The binder covered a broad surface of carbon monoxide dehydrogenase subunit G from Bacillales, running from the target's sheet across neighboring loops to its C-terminal helix. All structures and binding effects here, however believable, were computed rather than measured.

Target sequence: MKLSNEVKFNYPREDIWKALHDPEILKHAIPGCEGLTLQEDGSYDVSMSLGVAAVKGKYNGKVYMTDIEKPNKYLLEAEGSGSPGHVSMKMDCNLEETEEGCLLKWDCDAEIGGKIAGVGSRALGGIAKFMAKKFFDDIKKQLKKGAYTN

Starting minibinder: SNMTKKERIEKLVKELVEYVKREMGGMSEEEEKELTRLQEELGREVLKANLDEKDLVFLTLVIFFMFMVEVMQ

The predicted pose of the binder on its target:
């Protein structure tokens, strides 16, 4: 399953790079995040409470981040699993300077396995894009608040 | 009266999409219409995949996980 989009920021590329690597900003932007813990192998363990009512659950995930070329490129890899299946993904993030600030281009390749793989990727991807929009809107909000602390 | 499997699945998919709406905060009318269309499409795909209610709990994780990669370091 492939997802991609672009996000424009009115902040310099270095500031966006810092925000995307700041655990405090990310904890506020991650829905239901209860913890983001660096492990000895350099990965992050993430704990979350997601959903409401009958679809509510607690989840743990694992995330690896590799800086390819600071402040331009990084690779993010994540995985999670449960009894009905598994999900994994790789996301290439590219930051470009613009006259007005910075343009973030991302390309994500996600794999869904097990019996949940029978669910159409178009609907899941479309819903996930709403969540991605929220995340970047929250990043912009945090940058506005934090402009005085950079 | 008892709810059919179809009705139960549609209710659970609606709850999942309501969760997404809450996380979004505000939405335009156009965004609301698109999300409603996606909700209906997801319900059909879940029924075709013959998933049960507990599989839908995991689907919340899958949606977030696809999104979380955009979020995580």
């Amino acid at each position: 399953m492939k997802l991609s989009n672009e996000v424009k920021f009115n902040y310099p590329r270095e500031d966006i790079w810092k925000a995307l690597h700041d655990p405090e900003i990310l904890k506020h932007a991650i829905p239901g995040c209860e913890g983001l813990t660096l492990q000895e192998d350099g990965s992050y363990d993430v704990s979350m409470s997601l959903g409401v009512a009958a679809v509510k659950g607690k989840y743990n995930g694992k995330v690896y981040m590799t800086d390819i070329e600071k402040p331009n490129k990084y690779l993010l890899e994540a995985e999670g699993s449960g009894s009905p299946g598994h999900v994994s993904m790789k996301m290439d993030c590219n930051l470009e300077e613009t006259e007005e600030g910075c343009l973030l281009k991302w390309d994500c390749d996600a794999e869904i396995g097990g019996k949940i793989a029978g669910v159409g990727s178009r609907a899941l991807g479309g819903i996930a894009k709403f969540m991605a929009k929220k995340f970047f809107d929250d990043i912009k909000k945090q940058l506005k608040k934090g402009a005085y602390t950079n | 009266s008892n709810m059919t499997k179809k009705e139960r699945i549609e209710k659970l998919v609606k709850e999942l999409v309501e969760y997404v709406k809450r996380e979004m905060g505000g939405m335009s009318e156009e965004e609301e219409k698109e999300l409603t269309r996606l909700q209906e499409e997801l319900g059909r795909e879940v029924l075709k995949a013959n998933l049960d209610e507990k599989d839908l709990v995991f689907l919340t994780l899958v949606i977030f996980f696809m999104f979380m990669v955009e979020v995580m370091q």

The 73-residue binder had three helices. Helix 1 reached target L50 and M131, helix 2 followed the target from G118 to F130, and helix 3 lay between the target's sheet and helices.

## Round 1: M68L

M68L, in helix 3, was predicted to be harmless but no help. Methionine only grazed target V63, and leucine only grazed target M91. With neither side chain well seated, there was probably little to gain or lose, and the starting design stayed.

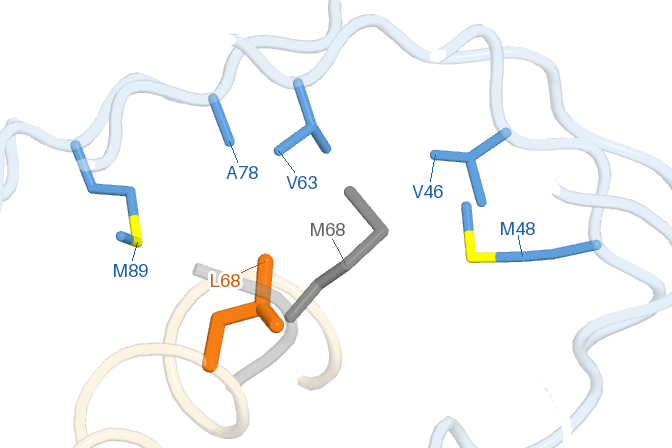
M68L, with the old side chain gray, the new one orange, and target residues including V46, V63 and M89 blue. Dashes in these pictures mark polar contacts in a single prediction; the discussion ignores those that don't recur across predictions.

## Round 2: V57L

Predicted affinity hardly moved with V57L, early in helix 3, so valine stayed. The longer leucine traded target Y59 for K56 as a packing partner, but preserved both the contact with target V55 and the backbone hydrogen bond to Y59.

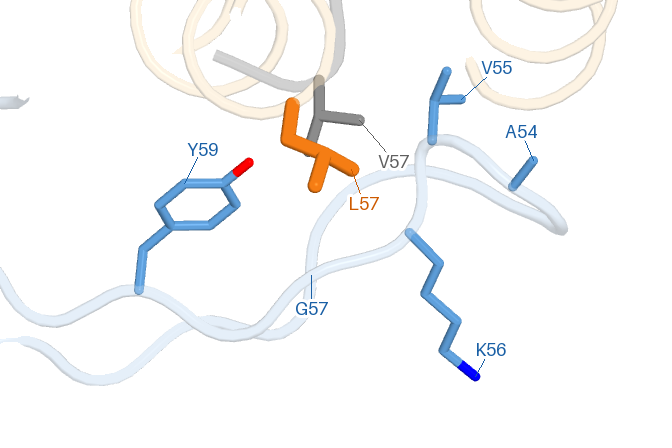
V57L beside target V55, K56 and Y59.

## Round 3: D52L

D52L, in the loop before helix 3, was predicted to be neutral and was not kept. Both residues merely brushed target K115, suggesting that neither a negative charge nor a hydrophobic group had much to do here.

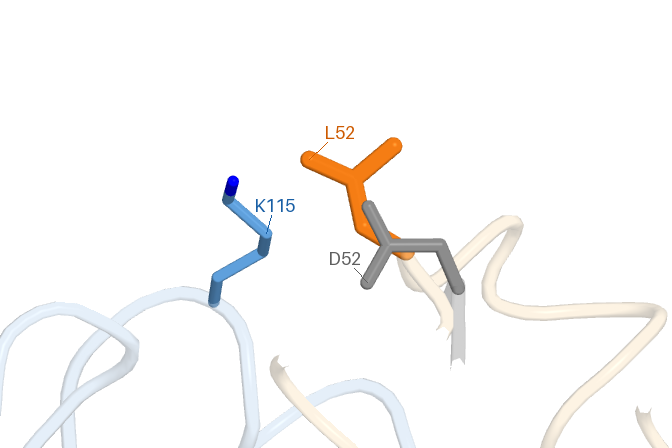
D52L near target K115.

## Round 4: V20L and F64V

Pairing V20L in helix 1 with F64V in helix 3 left predicted affinity about the same, and neither was retained. Position 20 kept target M131 but lost I127, while the smaller residue at 64 gave up target I30 and M48. New contacts from binder M24 and M68 may have compensated.

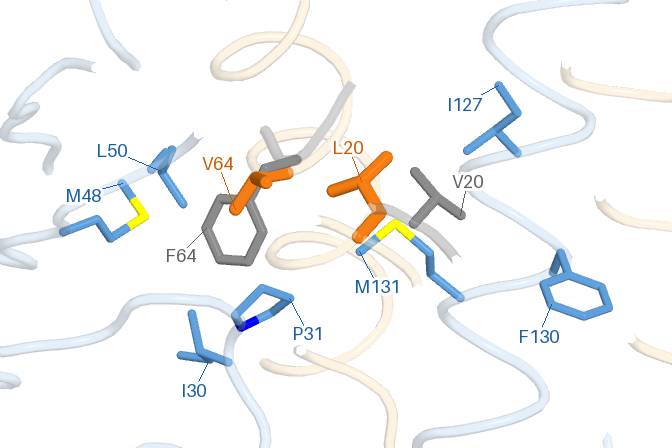
V20L and F64V among target I30, P31, L50 and M131.

## Round 5: E31W, L35I and E45Q

Together, the helix 2 edits E31W, L35I and E45Q were expected to reduce affinity and were dropped. Originally, binder E31 and L35 rested against target F130, and binder E45 against target V119 and G120. The variant could not be placed reliably, so its contacts offered no explanation.

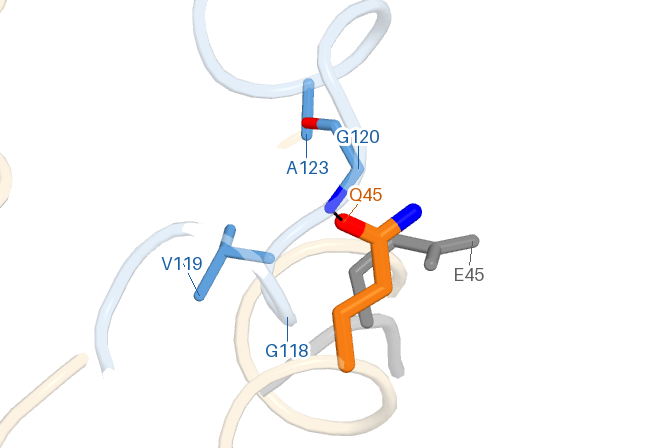
E45Q with target V119, G120 and A123.

## Round 6: E70D

E70D, late in helix 3, was predicted neither to stabilize nor to destabilize the complex, and glutamate stayed. Aspartate kept target W106 and added F136, but still presented a carboxylate to aromatic neighbors, perhaps why little changed.

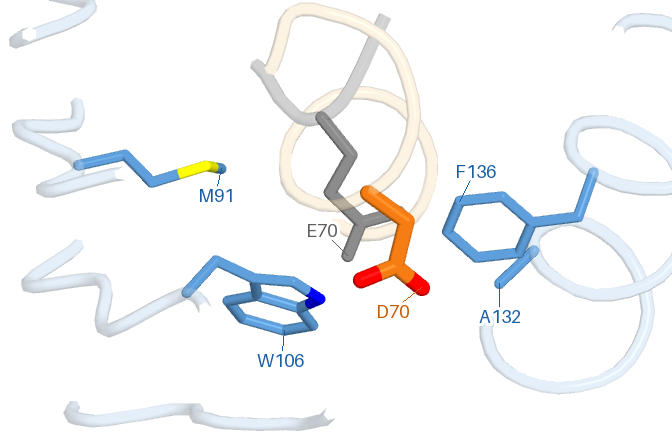
E70D beside target W106 and F136.

## Round 7: E31M

By the model, E31M made the design no more or less likely to bind, and it was set aside. Both side chains leaned on target F130, so this helix 2 contact apparently did not require a charge.

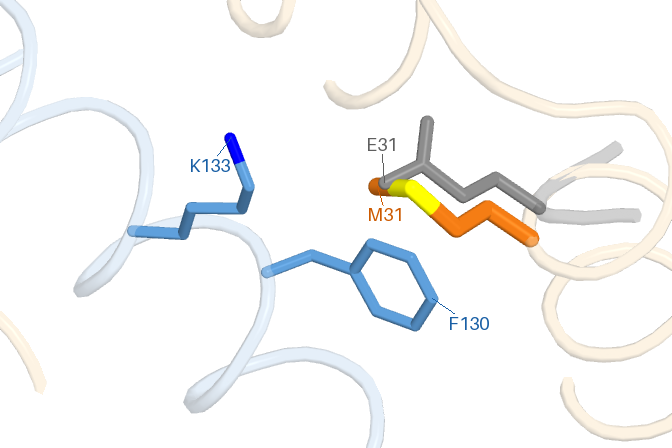
E31M near target F130 and K133.

## Round 8: E23D

E23D, in helix 1, was predicted to be harmful and was discarded. Glutamate had reached target P31, M131 and K134. Aspartate has the same charge but is a methylene shorter, so lost reach was a plausible cause, though there was no dependable structure to check.

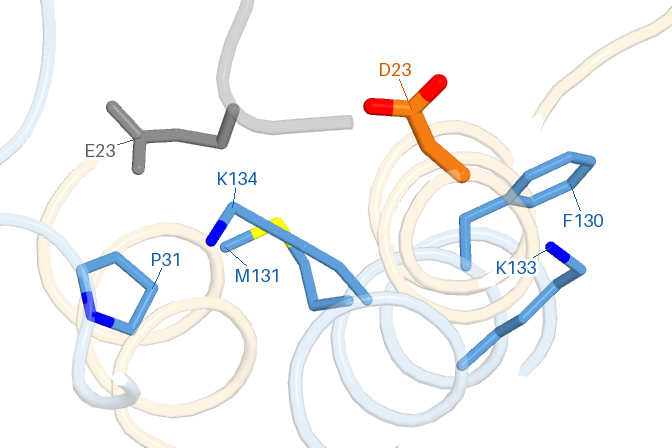
E23D laid onto the earlier design's pose, near target P31, M131 and K134.

## Round 9: M72R

M72R, just past helix 3, was predicted to stabilize the complex and gave the best design so far. Methionine had no consistent partner, whereas arginine lay against target Y44. Its long chain and flat, charged tip suit an aromatic neighbor, which may explain the gain, although distant contacts also changed.

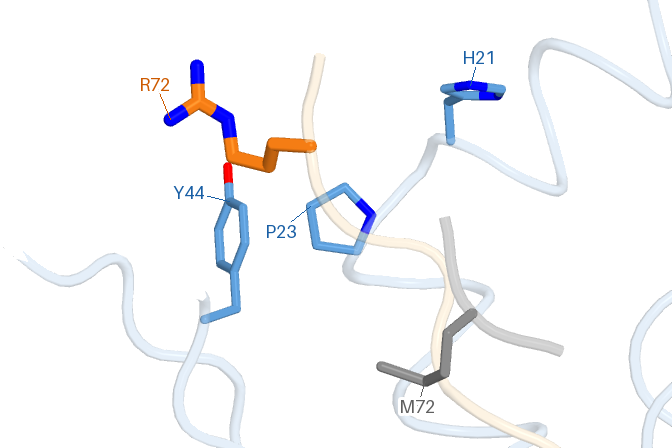
M72R near target H21, P23 and Y44, with the old binder laid onto the new pose.

## Round 10: V69A and E70M

Predicted affinity was lower with V69A and E70M in helix 3, and the pair was rejected. In the best design so far, both positions only skimmed the target around L76. Alanine now met target M89 and M91, and methionine met target M91, W106 and F136. These fuller contacts did not explain the loss.

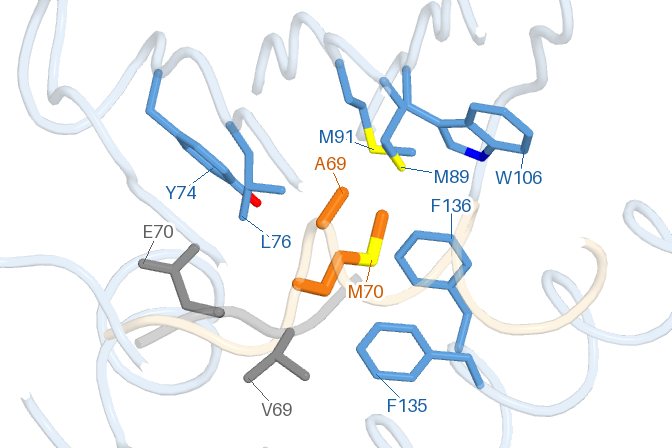
V69A and E70M among target M89, M91, W106 and F136.

## Round 11: E23K, E31Q and E70M

E23K, E31Q and E70M, one in each helix, were jointly expected to enhance affinity, and all were carried forward. The binder shifted, and position 23 exchanged a salt bridge with target K134 for one with target E34. Binder Q31 kept target F130 and added K134, while binder M70 found no stable partner. Shedding negative charge may have suited this surface, but no single edit could be credited.

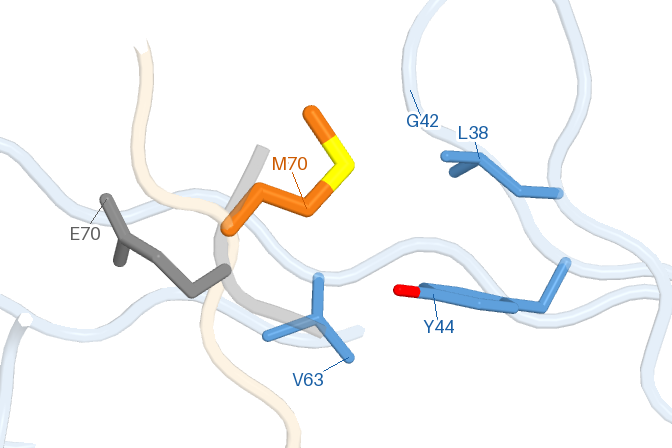
E70M near target L38, Y44 and V63, with the old binder laid onto the new pose.

## Round 12: I63A

I63A, midway along helix 3, was predicted to be helpful and was adopted. Alanine kept target I127 but let go of L124, while binder L12 and L16 gained target V52, and binder L42 gained target A123. A smaller side chain may have let the other helices settle more closely.

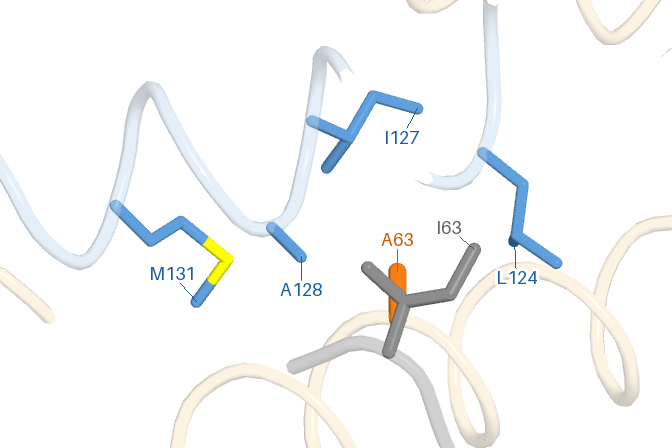
I63A facing target L124, I127 and A128.

## Round 13: V69A

On its own, V69A was predicted to destabilize the complex greatly, so valine stayed. By now it nestled against target L76, A78 and M89, whereas alanine made only glancing contact with target V63 and L76. Removing its methyl groups probably left this hydrophobic patch of sheet underfilled.

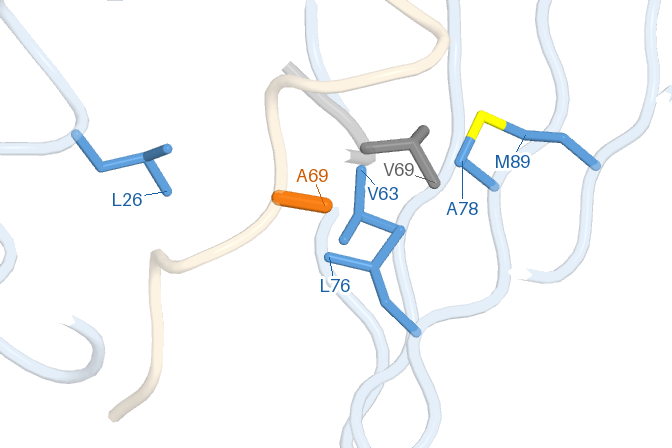
V69A against target V63, L76, A78 and M89.

## Round 14: M68L

Tried again, M68L gave higher predicted affinity and joined the best design so far. Unlike in round 1, both methionine and leucine sat against target I30 and V46, and binder L61 regained target Y59. The less flexible leucine may have paid off only once this position was properly seated.

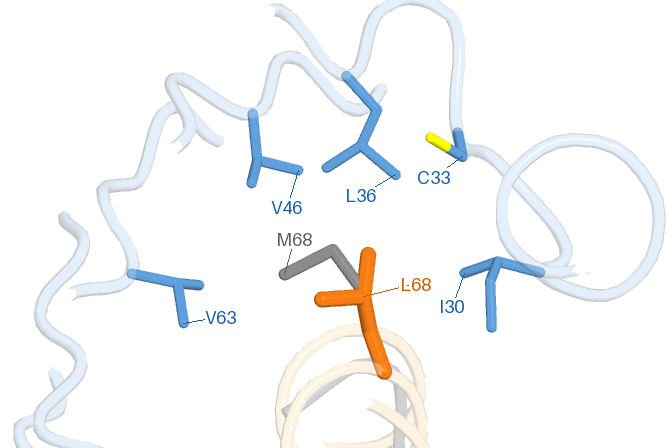
M68L beside target I30, L36 and V46.

## Round 15: V62Y and A63I

With V62Y and A63I in helix 3, the design was far less likely to bind, by the model, and both were dropped. Tyrosine hydrogen-bonded to the backbone of target N60 but lost valine's contacts with target Y59 and L124. Isoleucine regained target L124, while binder L12 and L42 lost the contacts gained in round 12. Crowding was a reasonable inference, though tyrosine's share was unclear.

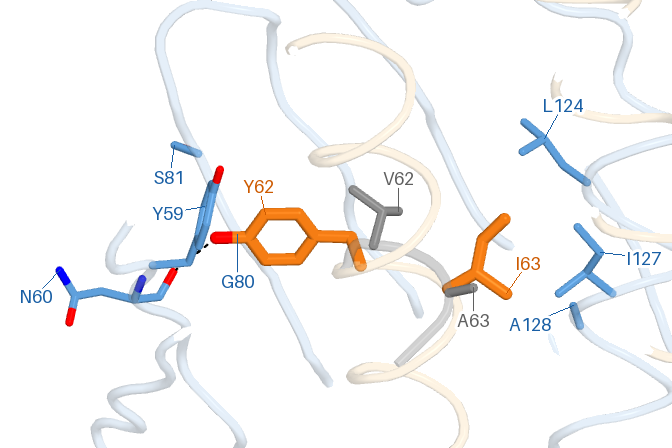
V62Y and A63I with target Y59, N60, L124 and I127.

## Round 16: Y19V, L61Y and V69L

Y19V in helix 1, with L61Y and V69L in helix 3, was expected to reduce affinity sharply, and none was kept. Valine could not replace the hydrogen bond from binder Y19 to the backbone of target G32. Tyrosine at 61 held target M48 and Y59 but lost S49, L50, G57 and K58. Leucine at 69 added target V63 and L76. The losses may have dominated, but the edits were not tested separately.

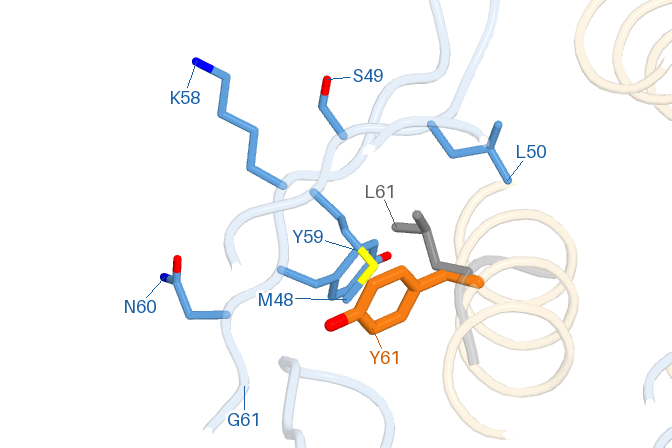
L61Y among target M48, L50, K58 and Y59.

## Round 17: Q39F and R72M

Q39F in helix 2 and R72M in the tail were together predicted to stabilize the complex, and both were kept. Phenylalanine settled onto target I127, which glutamine had scarcely reached. Methionine retained target Y44 and exchanged L26 and L76 for L36 and V63. Unlike at the start, it now had hydrophobic partners, so either edit could have contributed.

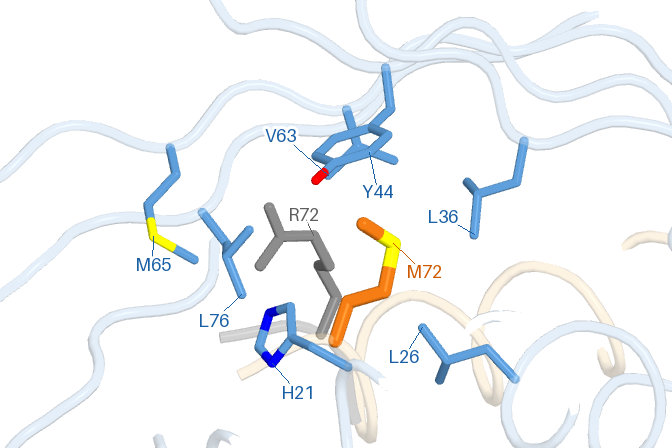
R72M near target L26, L36, Y44 and V63.

## Round 18: F39M

F39M left predicted affinity essentially unchanged, and phenylalanine stayed. Both residues covered target I127, suggesting that this spot on helix 2 did not need an aromatic ring.

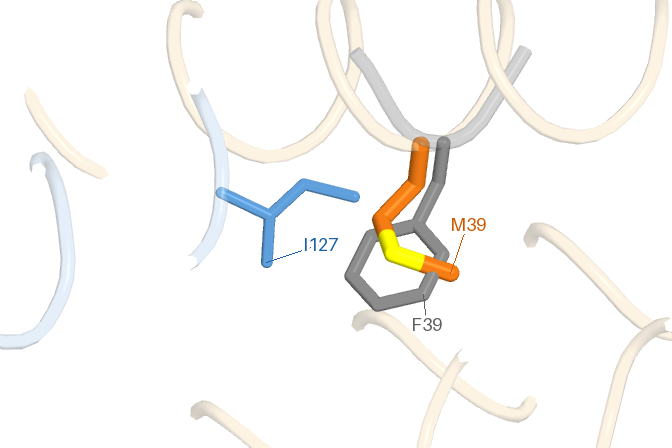
F39M beside target I127.

## The resulting design and the target's preferences

The overall best came from round 17, with far higher predicted affinity than the start. It carried E23K, E31Q, Q39F, I63A, M68L and E70M, with position 72 back at methionine.

Final sequence: SNMTKKERIEKLVKELVEYVKRKMGGMSEEQEKELTRLFEELGREVLKANLDEKDLVFLTLVAFFMFLVMVMQ

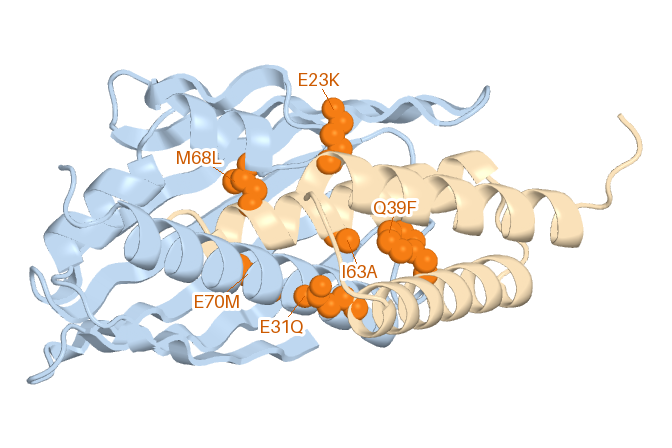
The final complex, with the target pale blue, the binder pale orange and side chains that differ from the start as orange spheres.

The predictions favored a largely hydrophobic helix 3 as the core of the interface. Binder F58, L61 and F65 covered the target's sheet and adjoining loops, while binder F64 and F67 met target P31 and M131, and binder M70 ended up against target W106. Single edits supported a small alanine at 63, a well-seated leucine at 68, and valine over alanine at 69.

Around that core, the favored binder had Y19 bonded to the target backbone, a long side chain at 23, and another at 72 reaching target Y44. Nonpolar residues at binder 35, 38, 39 and 42 lined the target's C-terminal helix, though the evidence there came mostly from contacts and combined edits.

The predictions argued against shortening binder 23 or 69 and, less conclusively, against tyrosine at 61 or 62, removing Y19, or combining E31W, L35I and E45Q. They tended to reward side chains sized to their surroundings, and more contact alone was no guarantee.